The target was the addiction module antidote protein of the bacterial HigA family.

Target sequence: MTERRKPVHPGNVIKEDILVPLGLTVTKAAVDLGVSRKSLSELINEKASLSPDMATRIAKATKTSPESWLNMQSKLDLWTSEQKDITVIPFPVYSESVHDIKEG

Starting binder sequence: MKEEVRKAVEEAKATEDNFEKVEIQEEIIKKIPDKFFDYVINVKLLLLYAEDAEAKNVKYLRHGEELDADEQINTAISLLEEIAAQ

All structures and binding effects were predicted from modelled interfaces rather than measured.

## Step 1

The starting binder, the first baseline, received F37->I/Y60->S. Its F37 had rested against target I18, L22 and T62, while Y60 had hydrogen-bonded to target K75. The variant was predicted to bind far more loosely than the baseline. No reliable pose emerged, and either lost aromatic ring could have been responsible.

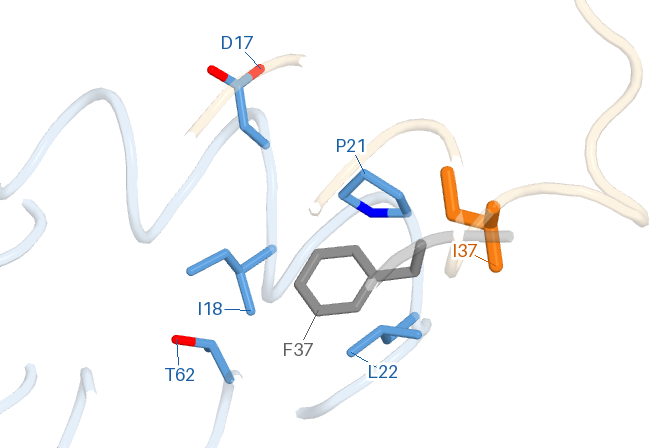
F37->I near target I18, L22 and T62, with the old side chain gray, the new one orange and target residues blue. Each close-up shows one of several predicted models, with close polar atoms joined by dashes; the text follows the consensus of the predictions, so the two can differ.

## Step 2

I41->Y/Y60->L replaced an isoleucine lying among target I18, T64 and W69, and the tyrosine beside target K75. With this pair, the modelled complex seemed much more loosely bound. Its geometry was uncertain, but tyrosine may have been too bulky for position 41.

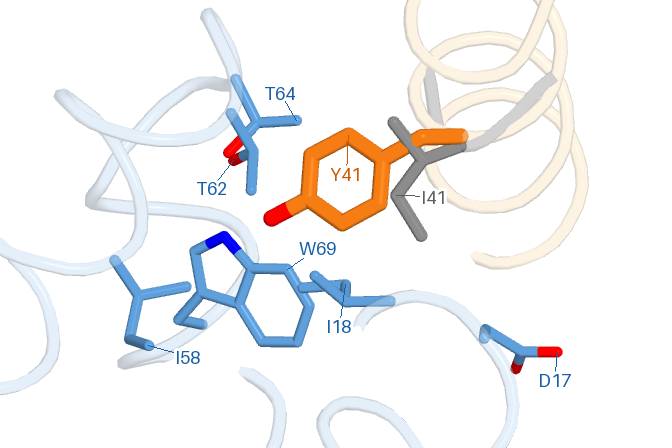
I41->Y overlaid on the baseline pose, near target I18, T64 and W69.

## Step 3

Before L45->N/G64->K, L45 had touched target T64, S68 and W69, and G64 had made a backbone hydrogen bond to target E67. The replacements hurt predicted binding severely, leaving no dependable pose. Burying a polar amide may have been costly, or the binder's loop may have needed glycine's flexibility.

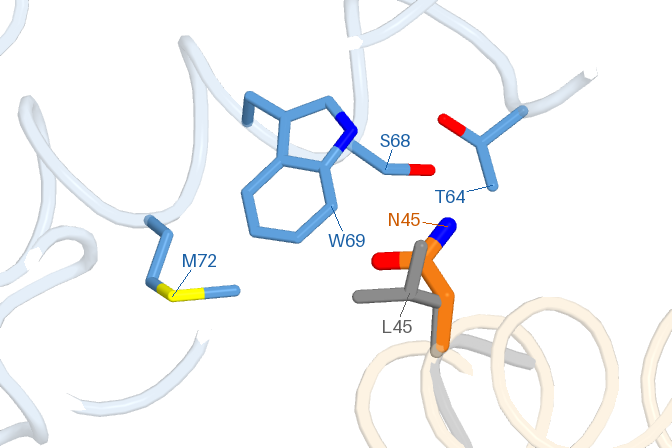
L45->N overlaid on the baseline pose, near target T64, S68 and W69.

## Step 4

F37->V/R62->T shortened the side chains meeting the target's I18, L22 and T62 patch and its S65, respectively. Predicted affinity was reduced. V37 touched only target P21 and L22, T62 of the binder grazed target S65, and binder H63 and G64 lost their backbone bonds to target E67. Valine was probably too small to cover the patch.

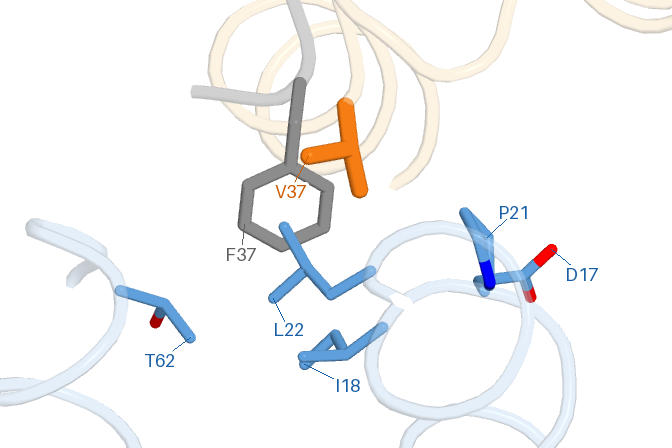
F37->V near target I18, P21, L22 and T62.

## Step 5

N42->H/Y49->T replaced two residues hydrogen-bonded to the target's backbone, N42 at target K63 and Y49 at target S68 and M72. The binder was expected to be far looser than the baseline. It could not be placed reliably, so the two effects remained unresolved.

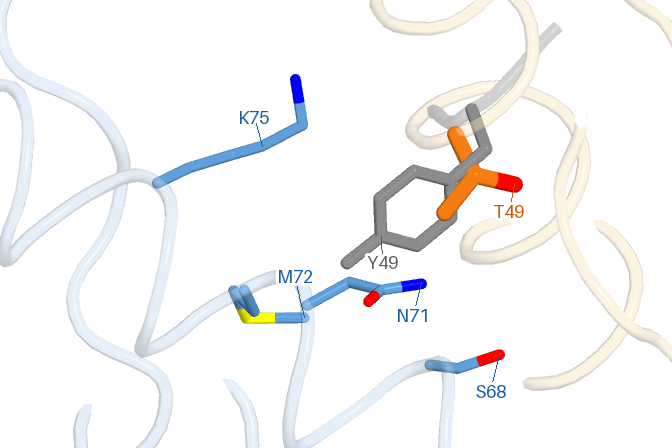
Y49->T overlaid on the baseline pose, near target S68, N71 and M72.

## Step 6

F37->W/H63->S enlarged the ring facing target I18, L22 and T62 and removed one lying against target T64 and S65. With these changes, the modelled complex seemed more loosely bound. W37 kept the same partners, whereas S63 retained only its backbone bonds. Binder Y60 also lost its packing with target K75, and G64 its bond to target E67, suggesting a poorer fit along the binder's strand and loop.

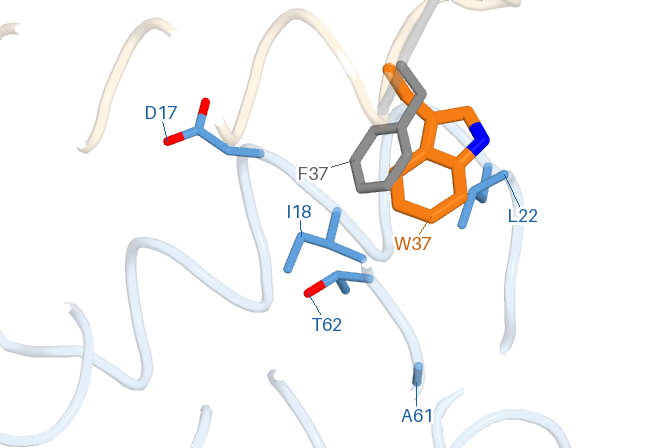
F37->W near target I18, L22 and T62.

## Step 7

F37->L/H63->N again replaced the rings covering the target's I18 patch and its T64 and S65. Computed binding suffered greatly, and no trustworthy pose resulted. Leucine preserved hydrophobicity and asparagine polarity, so shape may have mattered at one or both sites.

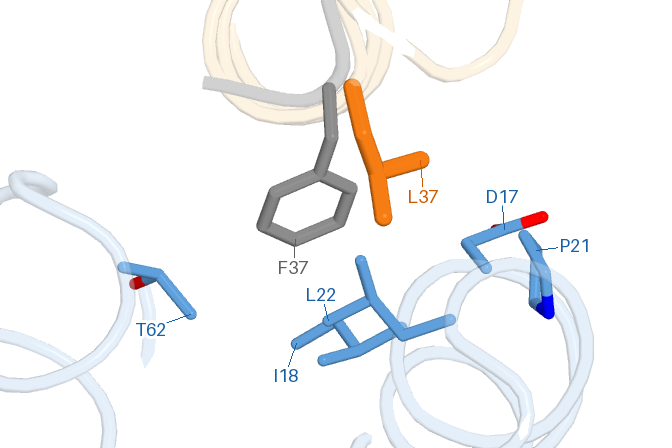
F37->L near target I18, L22 and T62.

## Step 8

N42->T/H63->L changed two neighbours of target T64. Predicted affinity fell sharply, with no clear arrangement of the partners. Threonine may have been too short to reproduce asparagine's bond to the backbone of target K63, although the leucine could also have contributed.

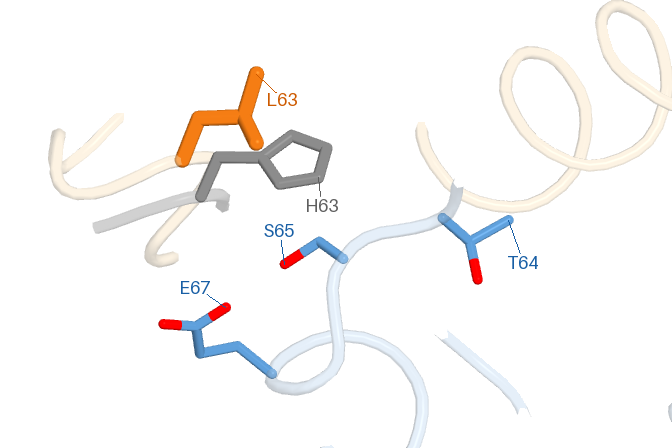
H63->L overlaid on the baseline pose, near target T64, S65 and E67.

## Step 9

F37->Y/L61->H added a hydroxyl to the ring beside target I18 and L22 and replaced a leucine touching target E67. The prediction was a much looser binder than the baseline. Its contacts were uncertain, but added polarity may have disturbed packing at either site.

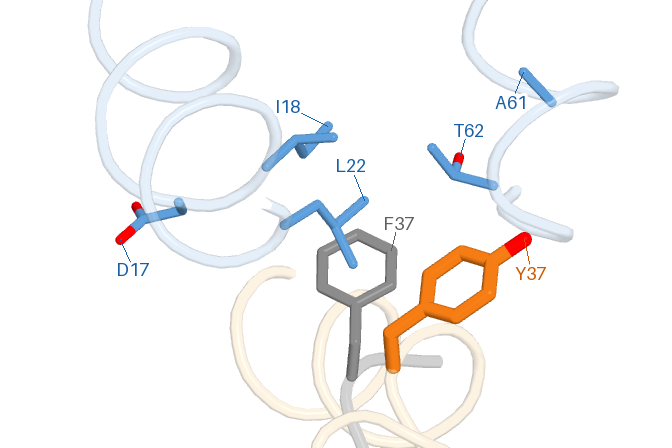
F37->Y near target I18, L22 and T62.

## Step 10

In L45->R/L48->G, the first leucine had lain against target T64, S68 and W69, and the second had only brushed target M72. The modelled complex seemed far less tightly bound and lacked a convincing pose. A charge in a packed site and a helix-weakening glycine were both plausible causes.

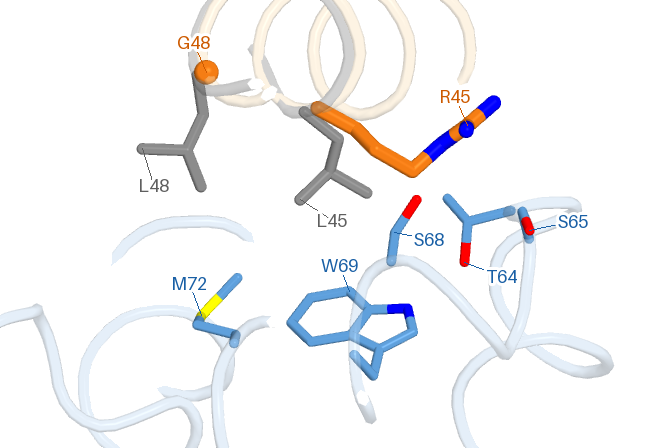
L45->R/L48->G overlaid on the baseline pose, near target S68, W69 and M72.

## Step 11

Y60->H/L61->Y altered adjacent strand residues that had contacted target K75 and E67, respectively. The pair badly hurt predicted binding. No reliable structure was available to explain the loss.

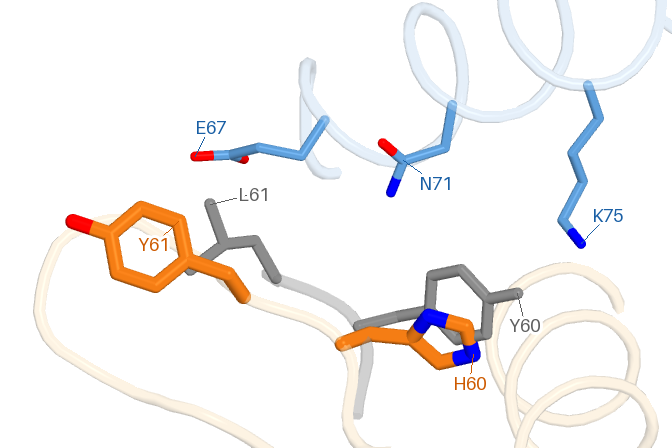
Y60->H/L61->Y overlaid on the baseline pose, near target E67, N71 and K75.

## Step 12

F37->I/L61->T put beta-branched residues where the binder had met the target's I18 patch and E67. Expected affinity was greatly reduced. The placement was uncertain, though both smaller side chains probably offered less packing surface.

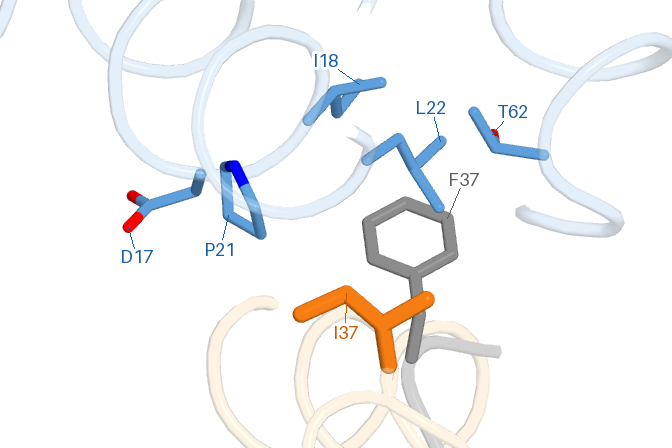
F37->I overlaid on the baseline pose, near target I18, L22 and T62.

## Step 13

D38->Y/N42->S changed two partners of target K63: D38 had formed a salt bridge with it, and N42 had bonded to its backbone. The binder was predicted to be far looser than the baseline. No dependable pose remained, and losing either interaction might have accounted for this.

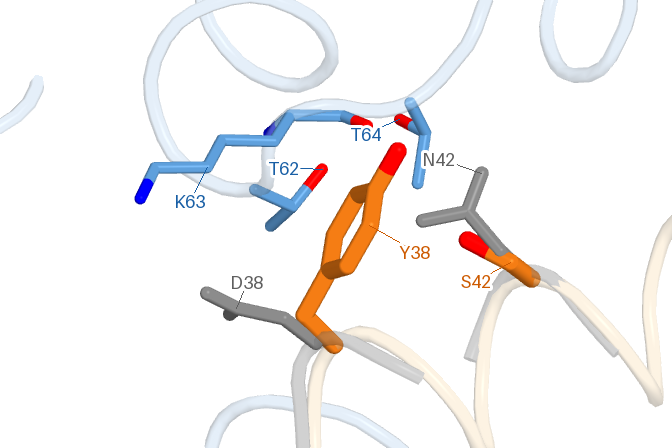
D38->Y/N42->S overlaid on the baseline pose, near target T62, K63 and T64.

## Step 14

F37->R/L61->Y replaced the phenylalanine on target I18, L22 and T62 and the leucine on target E67. With both changes, the computed complex seemed much more weakly held. Its geometry was unresolved, but arginine's charge probably suited the largely nonpolar patch poorly.

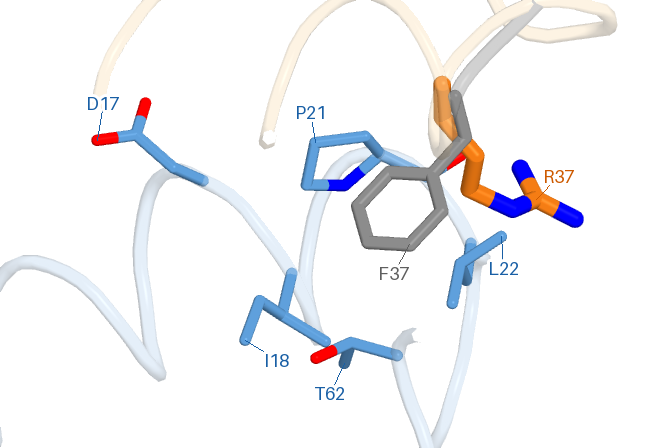
F37->R overlaid on the baseline pose, near target I18, L22 and T62.

## Step 15

Before D34->I/Y49->A, the loop residue D34 had touched target P21, while helical Y49 had lain against target S68 and N71 and bonded to the target's backbone. The pair greatly helped predicted binding and was carried into the new baseline.

I34 reached both P21 and L22 of the target, plausibly extending the hydrophobic contact. A49 scarcely met target K75, but binder I41, L48 and D52 gained packing with target D17, M72 and K75, respectively, although K44 lost its salt bridge to target D17. Removing the bulky tyrosine may have let the helix settle, but neither replacement was tested alone.

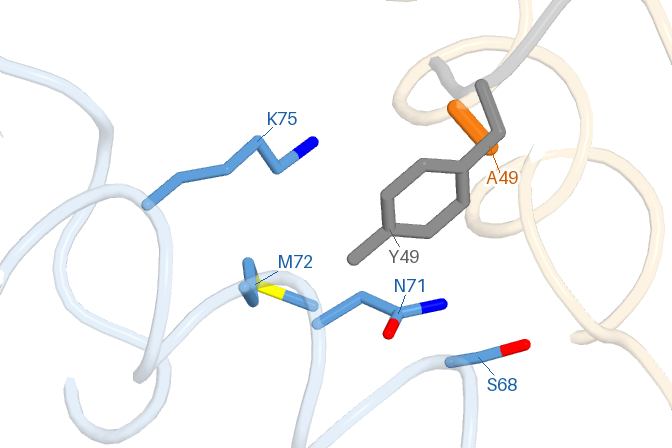
Y49->A near target S68, N71, M72 and K75.

## Step 16

D38->Y/A49->D replaced the aspartate paired with target K63 and the alanine just within reach of target K75. Predicted affinity improved, and this variant became the baseline.

Y38 lay against target T62 and K63. D49 hydrogen-bonded to target N71 and formed a salt bridge with target K75, while binder K44 regained its bridge to target D17. A short acid seemed well matched to the amide and lysine facing position 49. Since D38->Y was tolerated here, N42->S became the likelier cause of the loss in step 13, although the backgrounds differed.

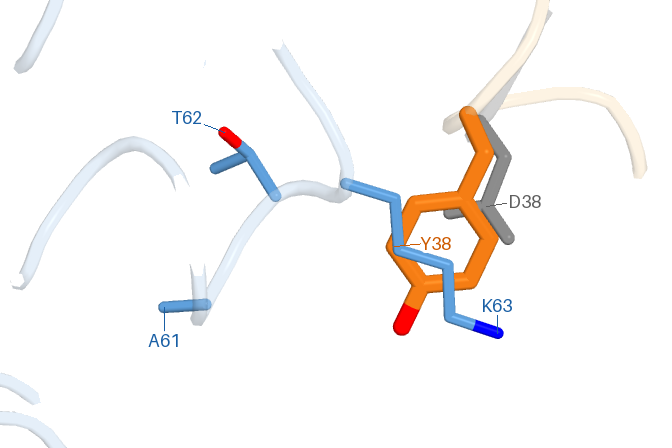
D38->Y near target A61, T62 and K63.

## Step 17

F19->V/D49->T removed a ring touching target M1 and the acid engaging target N71 and K75. The binder was expected to be looser than the baseline. Neither new residue kept a steady contact. Neutral threonine could not preserve the salt bridge, and a new one from binder D52 to target K75 apparently did not offset the combined losses.

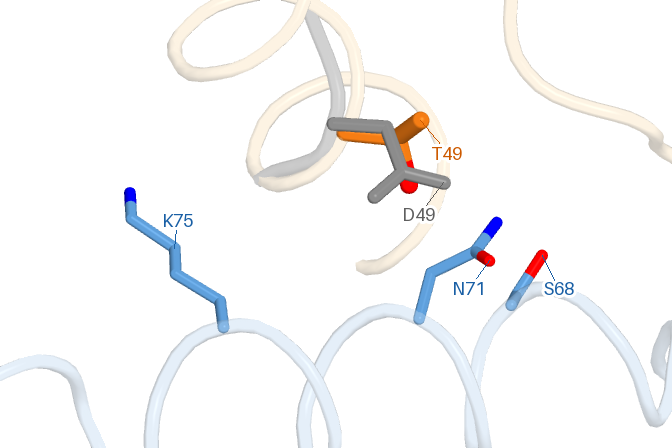
D49->T near target S68, N71 and K75.

## Step 18

In F19->S/I41->V, the phenylalanine had met target M1 and the isoleucine target I18 and T64. With this pair, the modelled complex seemed more loosely bound. S19 made no lasting contact, V41 kept only target T64, and binder D49 lost its bridge to target K75. Valine was perhaps too short to span the site, though position 19 may have shared the blame.

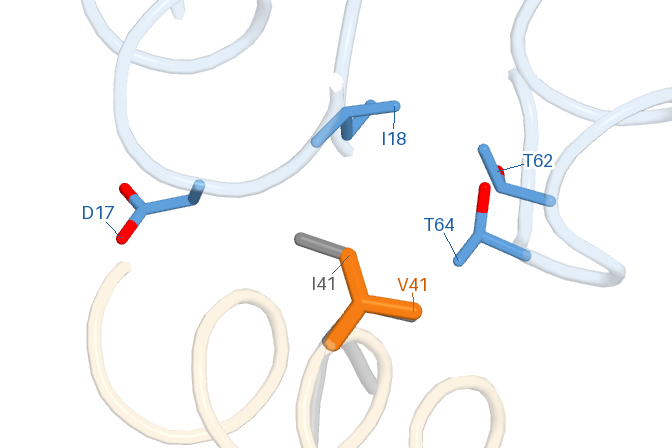
I41->V near target I18 and T64.

## Step 19

N42->S/Y60->R replaced the asparagine contacting target K63 and T64 and the tyrosine now resting on target N71 and K75. The changes hurt computed binding severely. S42 merely grazed target T64, R60 found no steady partner, and binder D49 lost its hold on target N71. Serine probably could not reach the target's backbone, while flexible arginine may have been a poor substitute for a ring.

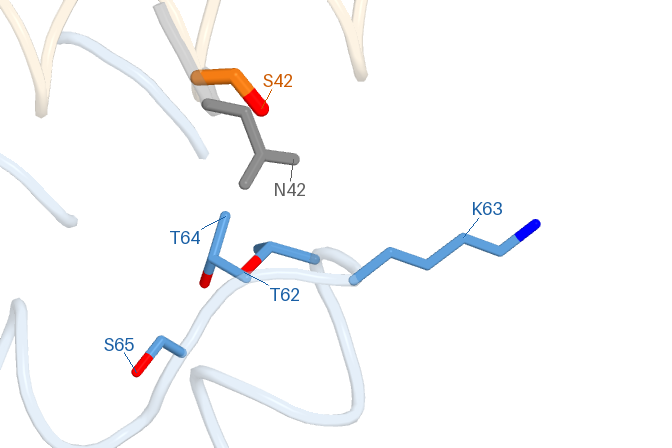
N42->S near target K63 and T64.

## What the predictions favored

The best design came from step 16 and carried D34->I/D38->Y/Y49->D. It had a confidently modelled interface and was predicted to bind far better than the start.

Final binder sequence: MKEEVRKAVEEAKATEDNFEKVEIQEEIIKKIPIKFFYYVINVKLLLLDAEDAEAKNVKYLRHGEELDADEQINTAISLLEEIAAQ

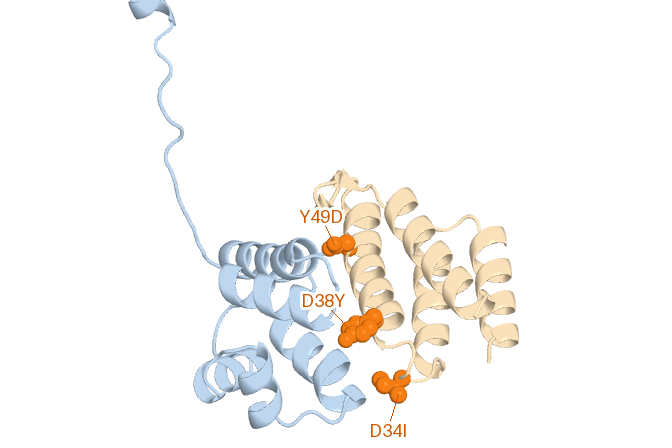
The final complex, with the target pale blue, the binder pale orange and side chains differing from the start as orange spheres.

The predictions favored a hydrophobic binder face: I34 and F37 over the target's I18, P21 and L22 patch, I41 and L45 around target T64, and L48 against target V8 and M72. Y38 added a ring beside target T62 and K63. Polar anchors accompanied this face, with N42 bonded to the backbone of target K63, K44 paired with target D17, and a short acid at position 49 facing target N71 and K75. Binder Y60, L61, H63 and G64 held the target's S65 to K75 stretch through packing and backbone hydrogen bonds.

The predictions disfavored every variant that replaced binder F37, N42, Y60, L61 or H63, as well as those that resized I41, shrank F19 or made position 45 polar or charged. Because all replacements came in pairs, these cautions were best supported where losses recurred with different partners, notably at positions 37, 42 and 60.